Interviewer: This site mixes positive charges, exposed backbone and greasy side chains, so a binder has to satisfy polar groups while covering nonpolar ones. The target is a DUF3768 domain-containing protein from Roseobacteraceae, and the binder is a nanobody, numbered sequentially along its chain.

The target sequence: MAQSDFILTEEEQDAARIGQIAAQNDAFRTSGGQDRVVKGQLVMTRGVAALSPDVIGMLVQRLVTFDDFTEENDPYGDHCFGVIRFCEAGTEHRFFWKIDLFDVAYQFGSEDAANAEVTRRVLTLMLPEEY

The starting nanobody: QVQLQESGGGLVQAGGSLRLSCAASGGIFSFFTMGWFRQAPGKEREFVAASNASGDDTYYADSVRGRFTISRDNAKNTVYLEMNSLKPEDTAVYYCAAGLGSDDTVYDEEIYLFWGQGTQVTVSS

Predicted structure:
């Protein structure tokens, strides 16, 4: 095996790191926050928490199955944001979710976002006006 | 429509056993961490036990470890708390709760989104 196969360019290193972050964000979100390695919590804004239990349940179901990542809504490819739409009682609603990455004490930003051991995620479900 | 309803509470002698049940409506039970909390008169509500969505992992407060067992039946949308070797200190209103979080947050009330109305457990000497 050639020696150069182990030396990545800066561009290849950045892409690999983004891919690791995206995979960890996906593992956290699709497990409903219950992944054994990628740890954190899910929270709701006041506006989302005021919705009916059925709407909240549907929102959580849509969150964990979300796969609509495009260049427009996920330009960096790190899977840290998405828009969920659905109709309730004749009214179309939009919700945002985002993942913020913290240190293990949830006090400051993560020291190494691609390293799950030192990172804790907070996924927030929110109304667009609460962004 | 997602509602949690506890049952199985009552009066029992110290050393006795009770089994609490919590039935969920709304059809999303299998996504949630399910927890039991309790509140004695004049005290803050405290964590008792939790089960992750699959039921493969369970968590207990130190005061109940070895005496209480949480289990869940996702086909019936029901979580159970089997309480053995009951003590007068276990007297409280017991609440079922559903939430989302990793194993380091399941003890915190703040991750729980839905709550039942509670069932009274009274343990007499």
């Amino acid at each position: 095996m050639a020696q150069s196969d182990f030396i990545l360019t800066e561009e290849e290193q950045d892409a690999a790191r983004i891919g690791q972050i995206a995979a960890q964000n996906d593992a956290f979100r699709t497990s409903g926050g219950q992944d054994r390695v990628v740890k954190g919590q899910l929270v709701m804004t006041r506006g989302v928490a005021a919705l009916s239990p059925d709407v909240i349940g549907m929102l959580v179901q849509r969150l964990v199955t979300f796969d609509d990542f495009t260049e427009e809504n996920d330009p960096y490819g790190d899977h840290c944001f998405g828009v969920i739409r659905f109709c309730e009682a004749g009214t179309e609603h939009r919700f945002f979710w985002k993942i913020d990455l913290f240190d293990v004490a949830y006090q400051f930003g993560s020291e190494d976002a691609a390293n799950a051991e030192v990172t804790r995620r907070v996924l927030t479900l929110m109304l667009p006006e609460e962004y | 429509q997602v509602q949690l309803q506890e049952s199985g509470g009552g009066l029992v002698q110290a050393g006795g056993s009770l089994r609490l049940s919590c039935a969920a409506s709304g059809g999303i039970f299998s996504f949630f961490t399910m927890g039991w909390f309790r509140q004695a008169p004049g005290k803050e509500r405290e964590f008792v036990a939790a089960s992750n969505a699959s039921g493969d992992d369970t968590y207990y407060a130190d005061s109940v470890r070895g005496r209480f067992t949480i289990s869940r039946d996702n086909a019936k949308n029901t979580v159970y708390l089997e309480m053995n070797s009951l003590k007068p200190e276990d007297t409280a209103v017991y609440y079922c709760a559903a939430g989302l979080g990793s194993d380091d947050t399941v003890y915190d009330e703040e991750i729980y989104l839905f709550w039942g109305q509670g069932t009274q457990v009274t343990v007499s000497s």

What kind of evidence do we have?

Designer: All structures and binding effects here are computed predictions, and none is measured. Each step is compared with the parent sequence, meaning the best design so far.

Interviewer: Say we put S102→Q into the binder's CDR3 loop. Gain, loss, or no real change?

Designer: A large predicted loss. Binder S102 lies against target K39, pairs its backbone with G33 and G40, and also hydrogen-bonds to the G40 backbone. With glutamine, no reliable binding arrangement emerges. Such a close approach probably leaves little room for a longer side chain.

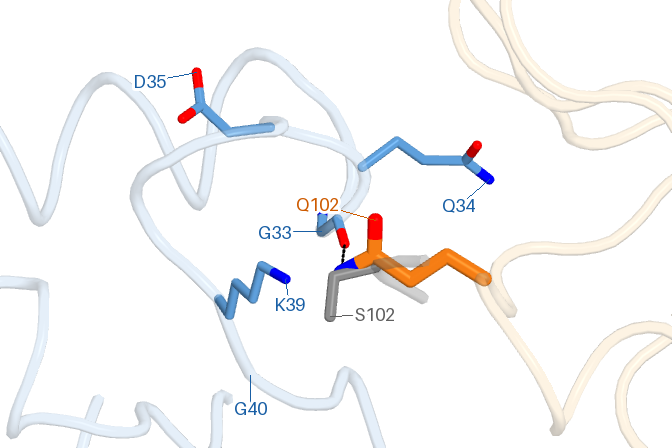
S102→Q near target G33, K39 and G40, with the old side chain gray, the new one orange and target residues blue. Each close-up shows one of several predicted models, with close polar atoms joined by dashes; a bond that most other predictions lack is treated as absent in the text.

Interviewer: Can S102→Y with I111→T be regarded as beneficial?

Designer: No, the pair is predicted to be very detrimental. Tyrosine adds bulk beside the target backbone, while threonine shrinks the CDR3 side chain resting against target Q41. The binder's placement becomes uncertain, and either replacement could be responsible.

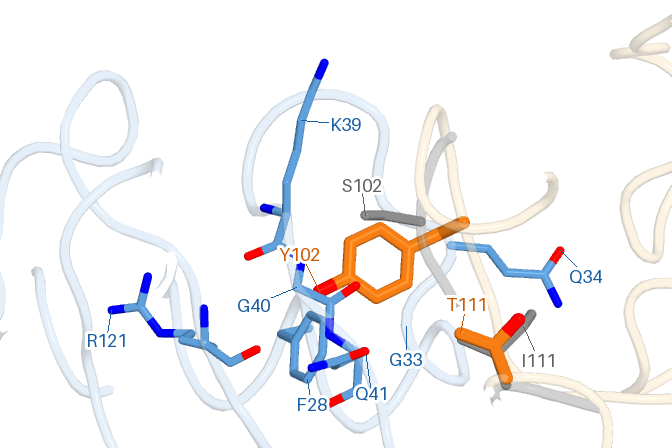
S102→Y and I111→T overlaid on the earlier pose, near target G33, G40 and Q41.

Interviewer: Would the D57→T variant bind more weakly than the parent sequence, or more strongly?

Designer: More weakly, by prediction. In CDR2, D57 forms a salt bridge with target R36, whereas threonine offers only a neutral hydrogen bond. Binder G101 gains a backbone hydrogen bond to target Q34, but binder F31 loses its own, along with its contact with Q61. The arginine seems to prefer a charged partner.

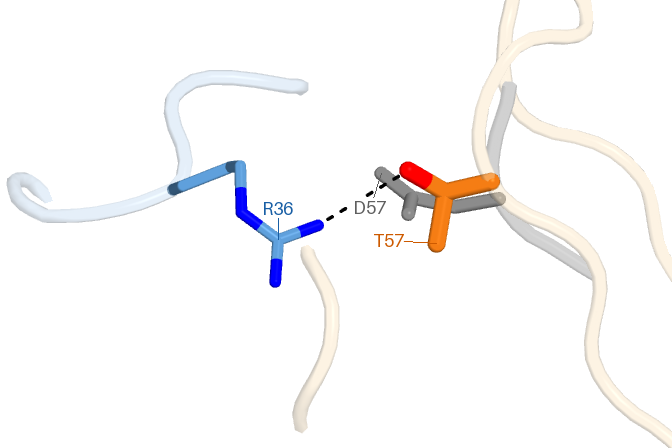
D57→T beside target R36.

Interviewer: Briefly, what is the expected effect of F32→N with F114→V?

Designer: They are expected to diminish binding sharply. Binder F32, in CDR1, only grazes target Q34, while F114, in CDR3, leans on I56. Without these rings, the complex has no dependable geometry. F32 might support its own loop, but its effect cannot be separated from that of F114.

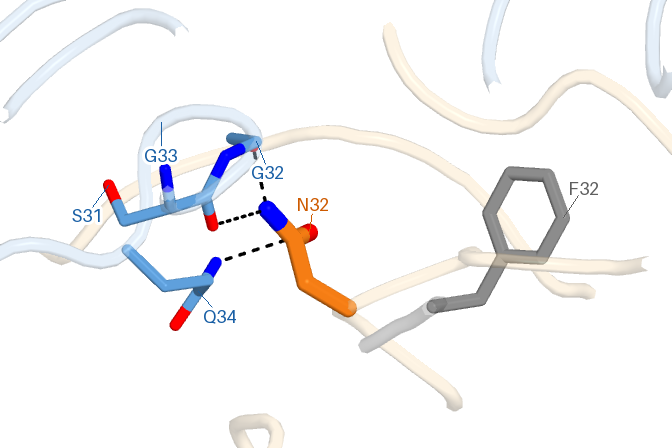
F32→N near target S31, G32, G33 and Q34.

Interviewer: Suppose we introduce S102→W. Does binding rise, fall or hold?

Designer: It falls steeply in the prediction. Serine's bonds to target G33 and G40 give way to an unresolved placement. Tryptophan differs chemically from glutamine, yet both are larger than serine, which points to crowding.

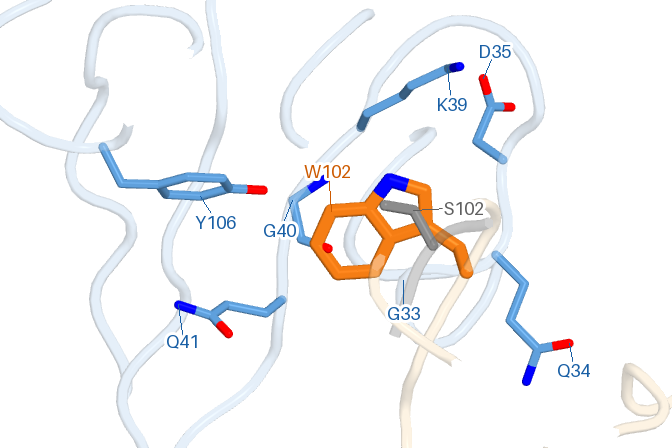
S102→W overlaid on the earlier pose, near target G33, K39 and G40.

Interviewer: Does D104→F help engage the target?

Designer: No, it is predicted to do substantial harm. This CDR3 aspartate touches target K39 and forms a salt bridge with R120. Phenylalanine cannot pair with that charge and needs more space, which may explain why the binder finds no convincing position.

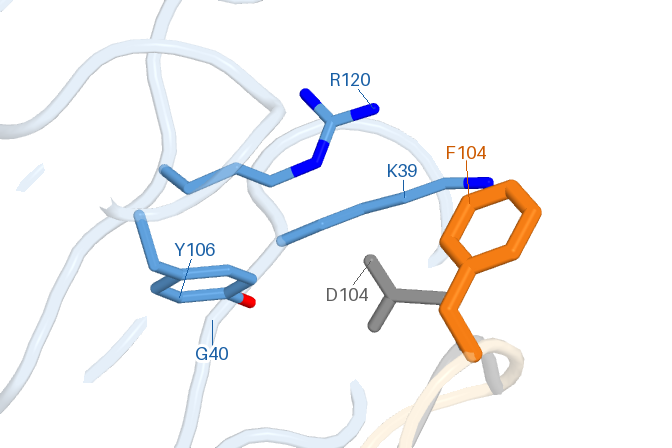
D104→F overlaid on the earlier pose, near target K39, Y106 and R120.

Interviewer: Is the D103→P variant weaker or stronger than the parent sequence?

Designer: Weaker, according to the model. Binder D103 makes a salt bridge with target K39, and the proline variant cannot be placed with confidence. Proline removes the charge and restricts the backbone right beside S102, and either change could matter.

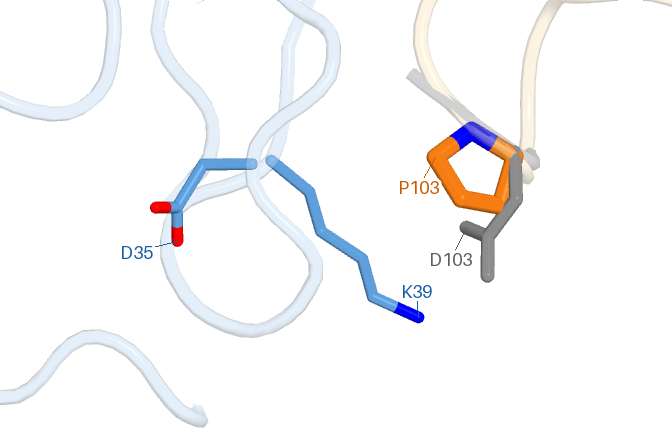
D103→P overlaid on the earlier pose, near target D35 and K39.

Interviewer: What should we expect from D103→E with D104→Q?

Designer: A severe drop in predicted binding. Glutamate keeps the charge facing target K39 but lengthens its reach, and glutamine neutralizes the partner of R120. No trustworthy complex results. Even similar side chains may disturb this loop, though neither replacement is isolated here.

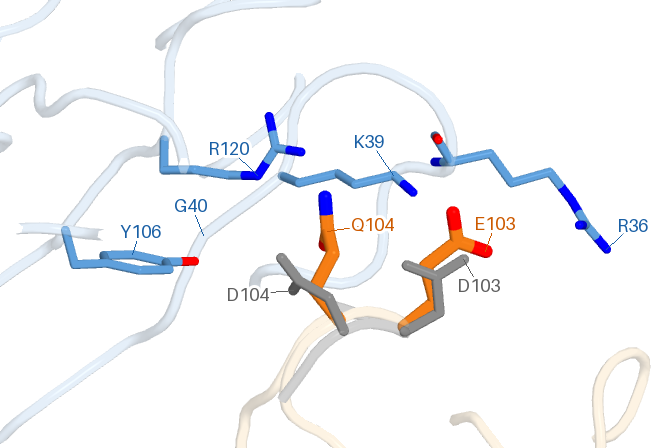
D103→E and D104→Q overlaid on the earlier pose, near target K39 and R120.

Interviewer: Say we combine I28→V with S102→Y. Gain, loss, or little change?

Designer: A large computed loss. Valine shortens the CDR1 side chain touching target G57, and tyrosine replaces the serine beside G33 and G40. The docking is again uncertain. Tyrosine is the likelier cause, given the other results at 102, but valine may contribute.

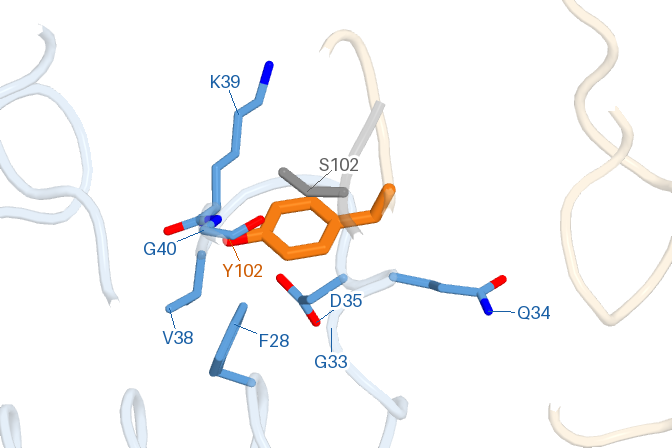
S102→Y overlaid on the earlier pose, near target G33, K39 and G40.

Interviewer: Can D108→R be counted as beneficial?

Designer: Yes, it is predicted to be beneficial, and it enters the parent sequence. D108, in CDR3, has no lasting contact with the target, whereas arginine reaches Y106. Its long chain and flat, charged tip suit an aromatic neighbor, which plausibly outweighs the lost contact between binder F31 and target Q61.

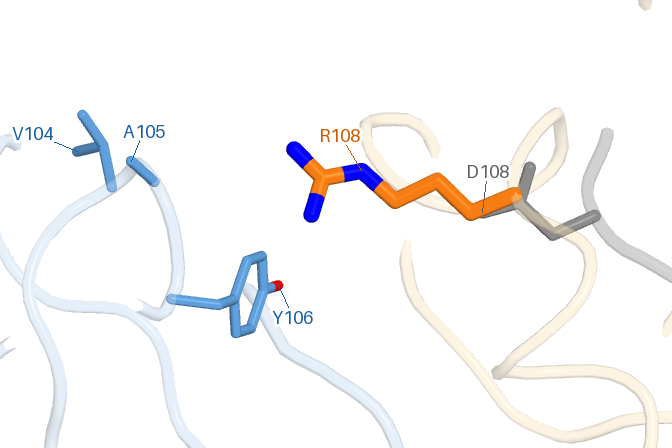
D108→R near target V104, A105 and Y106.

Interviewer: Would D104→W with I111→W weaken or strengthen binding?

Designer: Weaken it greatly, the prediction says. The aspartate paired with target R120 and the isoleucine against Q41 both become bulky rings, and no credible arrangement is found. This agrees with the phenylalanine result at 104, so it says little about 111 alone.

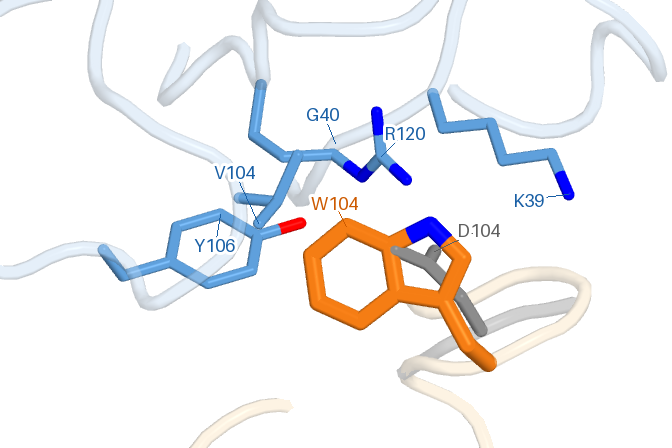
D104→W overlaid on the earlier pose, near target K39, Y106 and R120.

Interviewer: In short, what is F114→I expected to do?

Designer: It is expected to enhance binding, and it is carried forward. In the parent sequence, F114 touches target M44, A49 and I56, yet isoleucine holds no consistent contact. Binder E110 newly meets target V43, so the loop may settle differently, but the contacts do not really explain the gain.

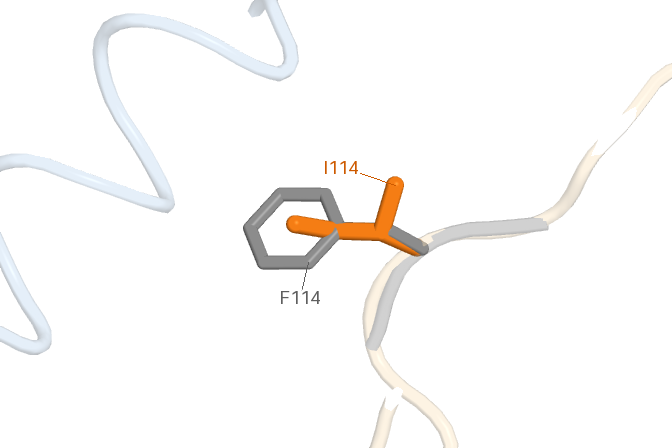
F114→I with the old binder overlaid on the new pose and no target residue close enough to draw.

Interviewer: Suppose we make T105→V together with I114→F. Gain, loss, or neither?

Designer: A predicted gain, so both enter the parent sequence. In CDR3, valine gives up threonine's hydrogen bond to the target G40 backbone but stays against Q41 and Y106, where a nonpolar group may fit well. The restored F114 meets target P53 and I56. Binder A53 adds contact with Q34, while binder I28 leaves G57 and F31 loses its backbone bond to Q34. This parent differs from the one before F114→I only by V105, which suggests valine is useful alongside phenylalanine.

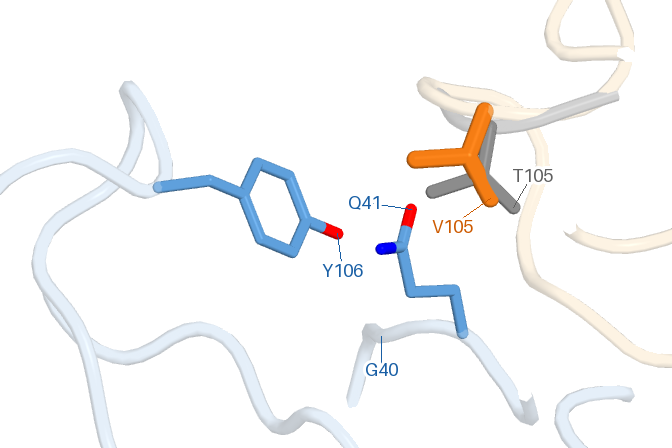
T105→V near target G40, Q41 and Y106.

Interviewer: Is F114→K beneficial for engaging the target?

Designer: No, it is predicted to be strongly detrimental. Phenylalanine covers target P53 and I56, but lysine merely brushes I56. Binder F31 regains its bond to Q34 and D104 touches K39, while side-chain contacts fade between binder A53 and Q34, D104 and Y106, and V105 and Q41. Since both isoleucine and phenylalanine serve here, the trouble is probably a charge beside a nonpolar patch.

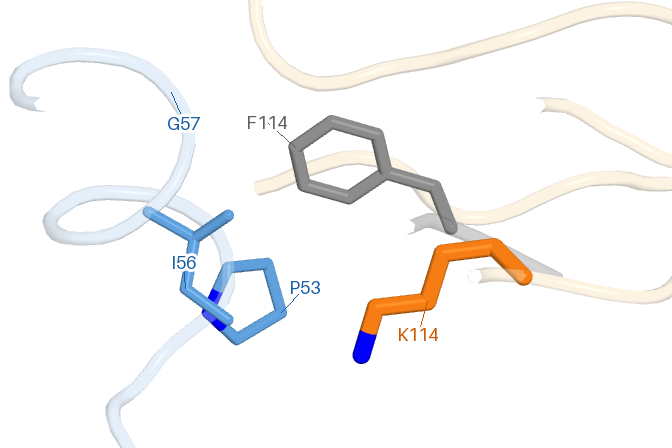
F114→K near target P53, I56 and G57.

Interviewer: Would S30→K with F31→N bind more weakly than the parent sequence, or more strongly?

Designer: More strongly, by prediction, and both are kept. Neither serine nor lysine at CDR1 position 30 holds on to the target. Binder F31 rests against target S31, G32 and V64, whereas asparagine only skims S31, G32 and Q34. Binder D104 also loses its packing against Y106. These contacts do not account for the gain, and neither replacement can take the credit alone.

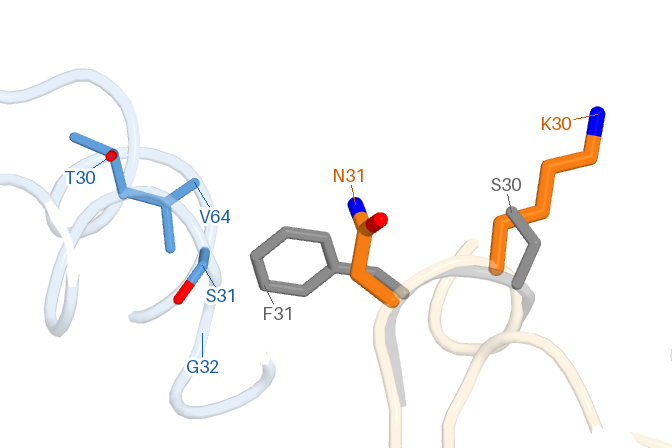
S30→K and F31→N near target T30, S31, G32 and V64.

Interviewer: And the expected effect of S102→E?

Designer: It is expected to diminish binding heavily. Serine still bonds to target G33 and G40 in the parent sequence, and with glutamate the placement turns unreliable. Nearby K39 might seem to invite an acid, but fit appears to matter more than charge here.

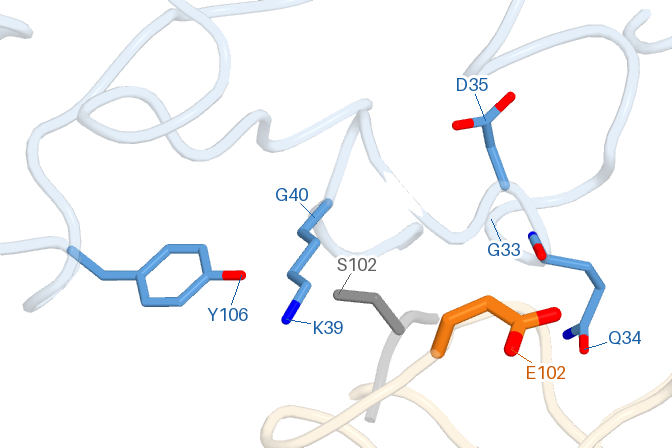
S102→E overlaid on the earlier pose, near target G33, K39 and G40.

Interviewer: Which design comes out best overall?

Designer: The one carrying S30→K, F31→N, T105→V and D108→R, with F114 back in place. It has a confidently modelled interface and is predicted to bind far better than the start.

Its sequence: QVQLQESGGGLVQAGGSLRLSCAASGGIFKNFTMGWFRQAPGKEREFVAASNASGDDTYYADSVRGRFTISRDNAKNTVYLEMNSLKPEDTAVYYCAAGLGSDDVVYREEIYLFWGQGTQVTVSS

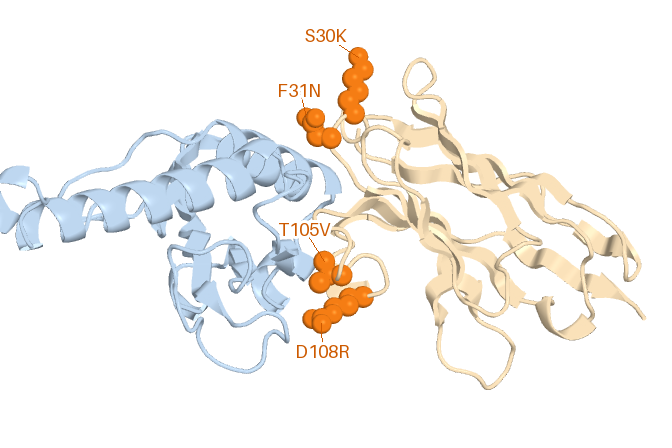
The final complex, with the target pale blue, the binder pale orange and side chains that differ from the start as orange spheres.

Interviewer: So what does this target want from a binder?

Designer: The predictions favor a CDR3 that fits closely against the target backbone, with a small serine at 102 bonding to G33 and G40. They favor aspartates at binder positions 57, 103 and 104, facing target R36, K39 and R120 respectively.

Around that polar core, they favor nonpolar side chains: binder V105 against Q41 and Y106, and F114 against P53 and I56, although isoleucine also serves at 114. Arginine is preferred to aspartate at 108, even though its contact with Y106 does not persist in the final model.

That model also has binder L100 and L113 against target L42, I111 against Q41, T33 and A53 bonding to Q34, and framework V2 meeting P53 and D54, though no step tests these positions alone. The predictions argue against enlarging S102, removing the salt-bridging acids, or putting lysine at 114.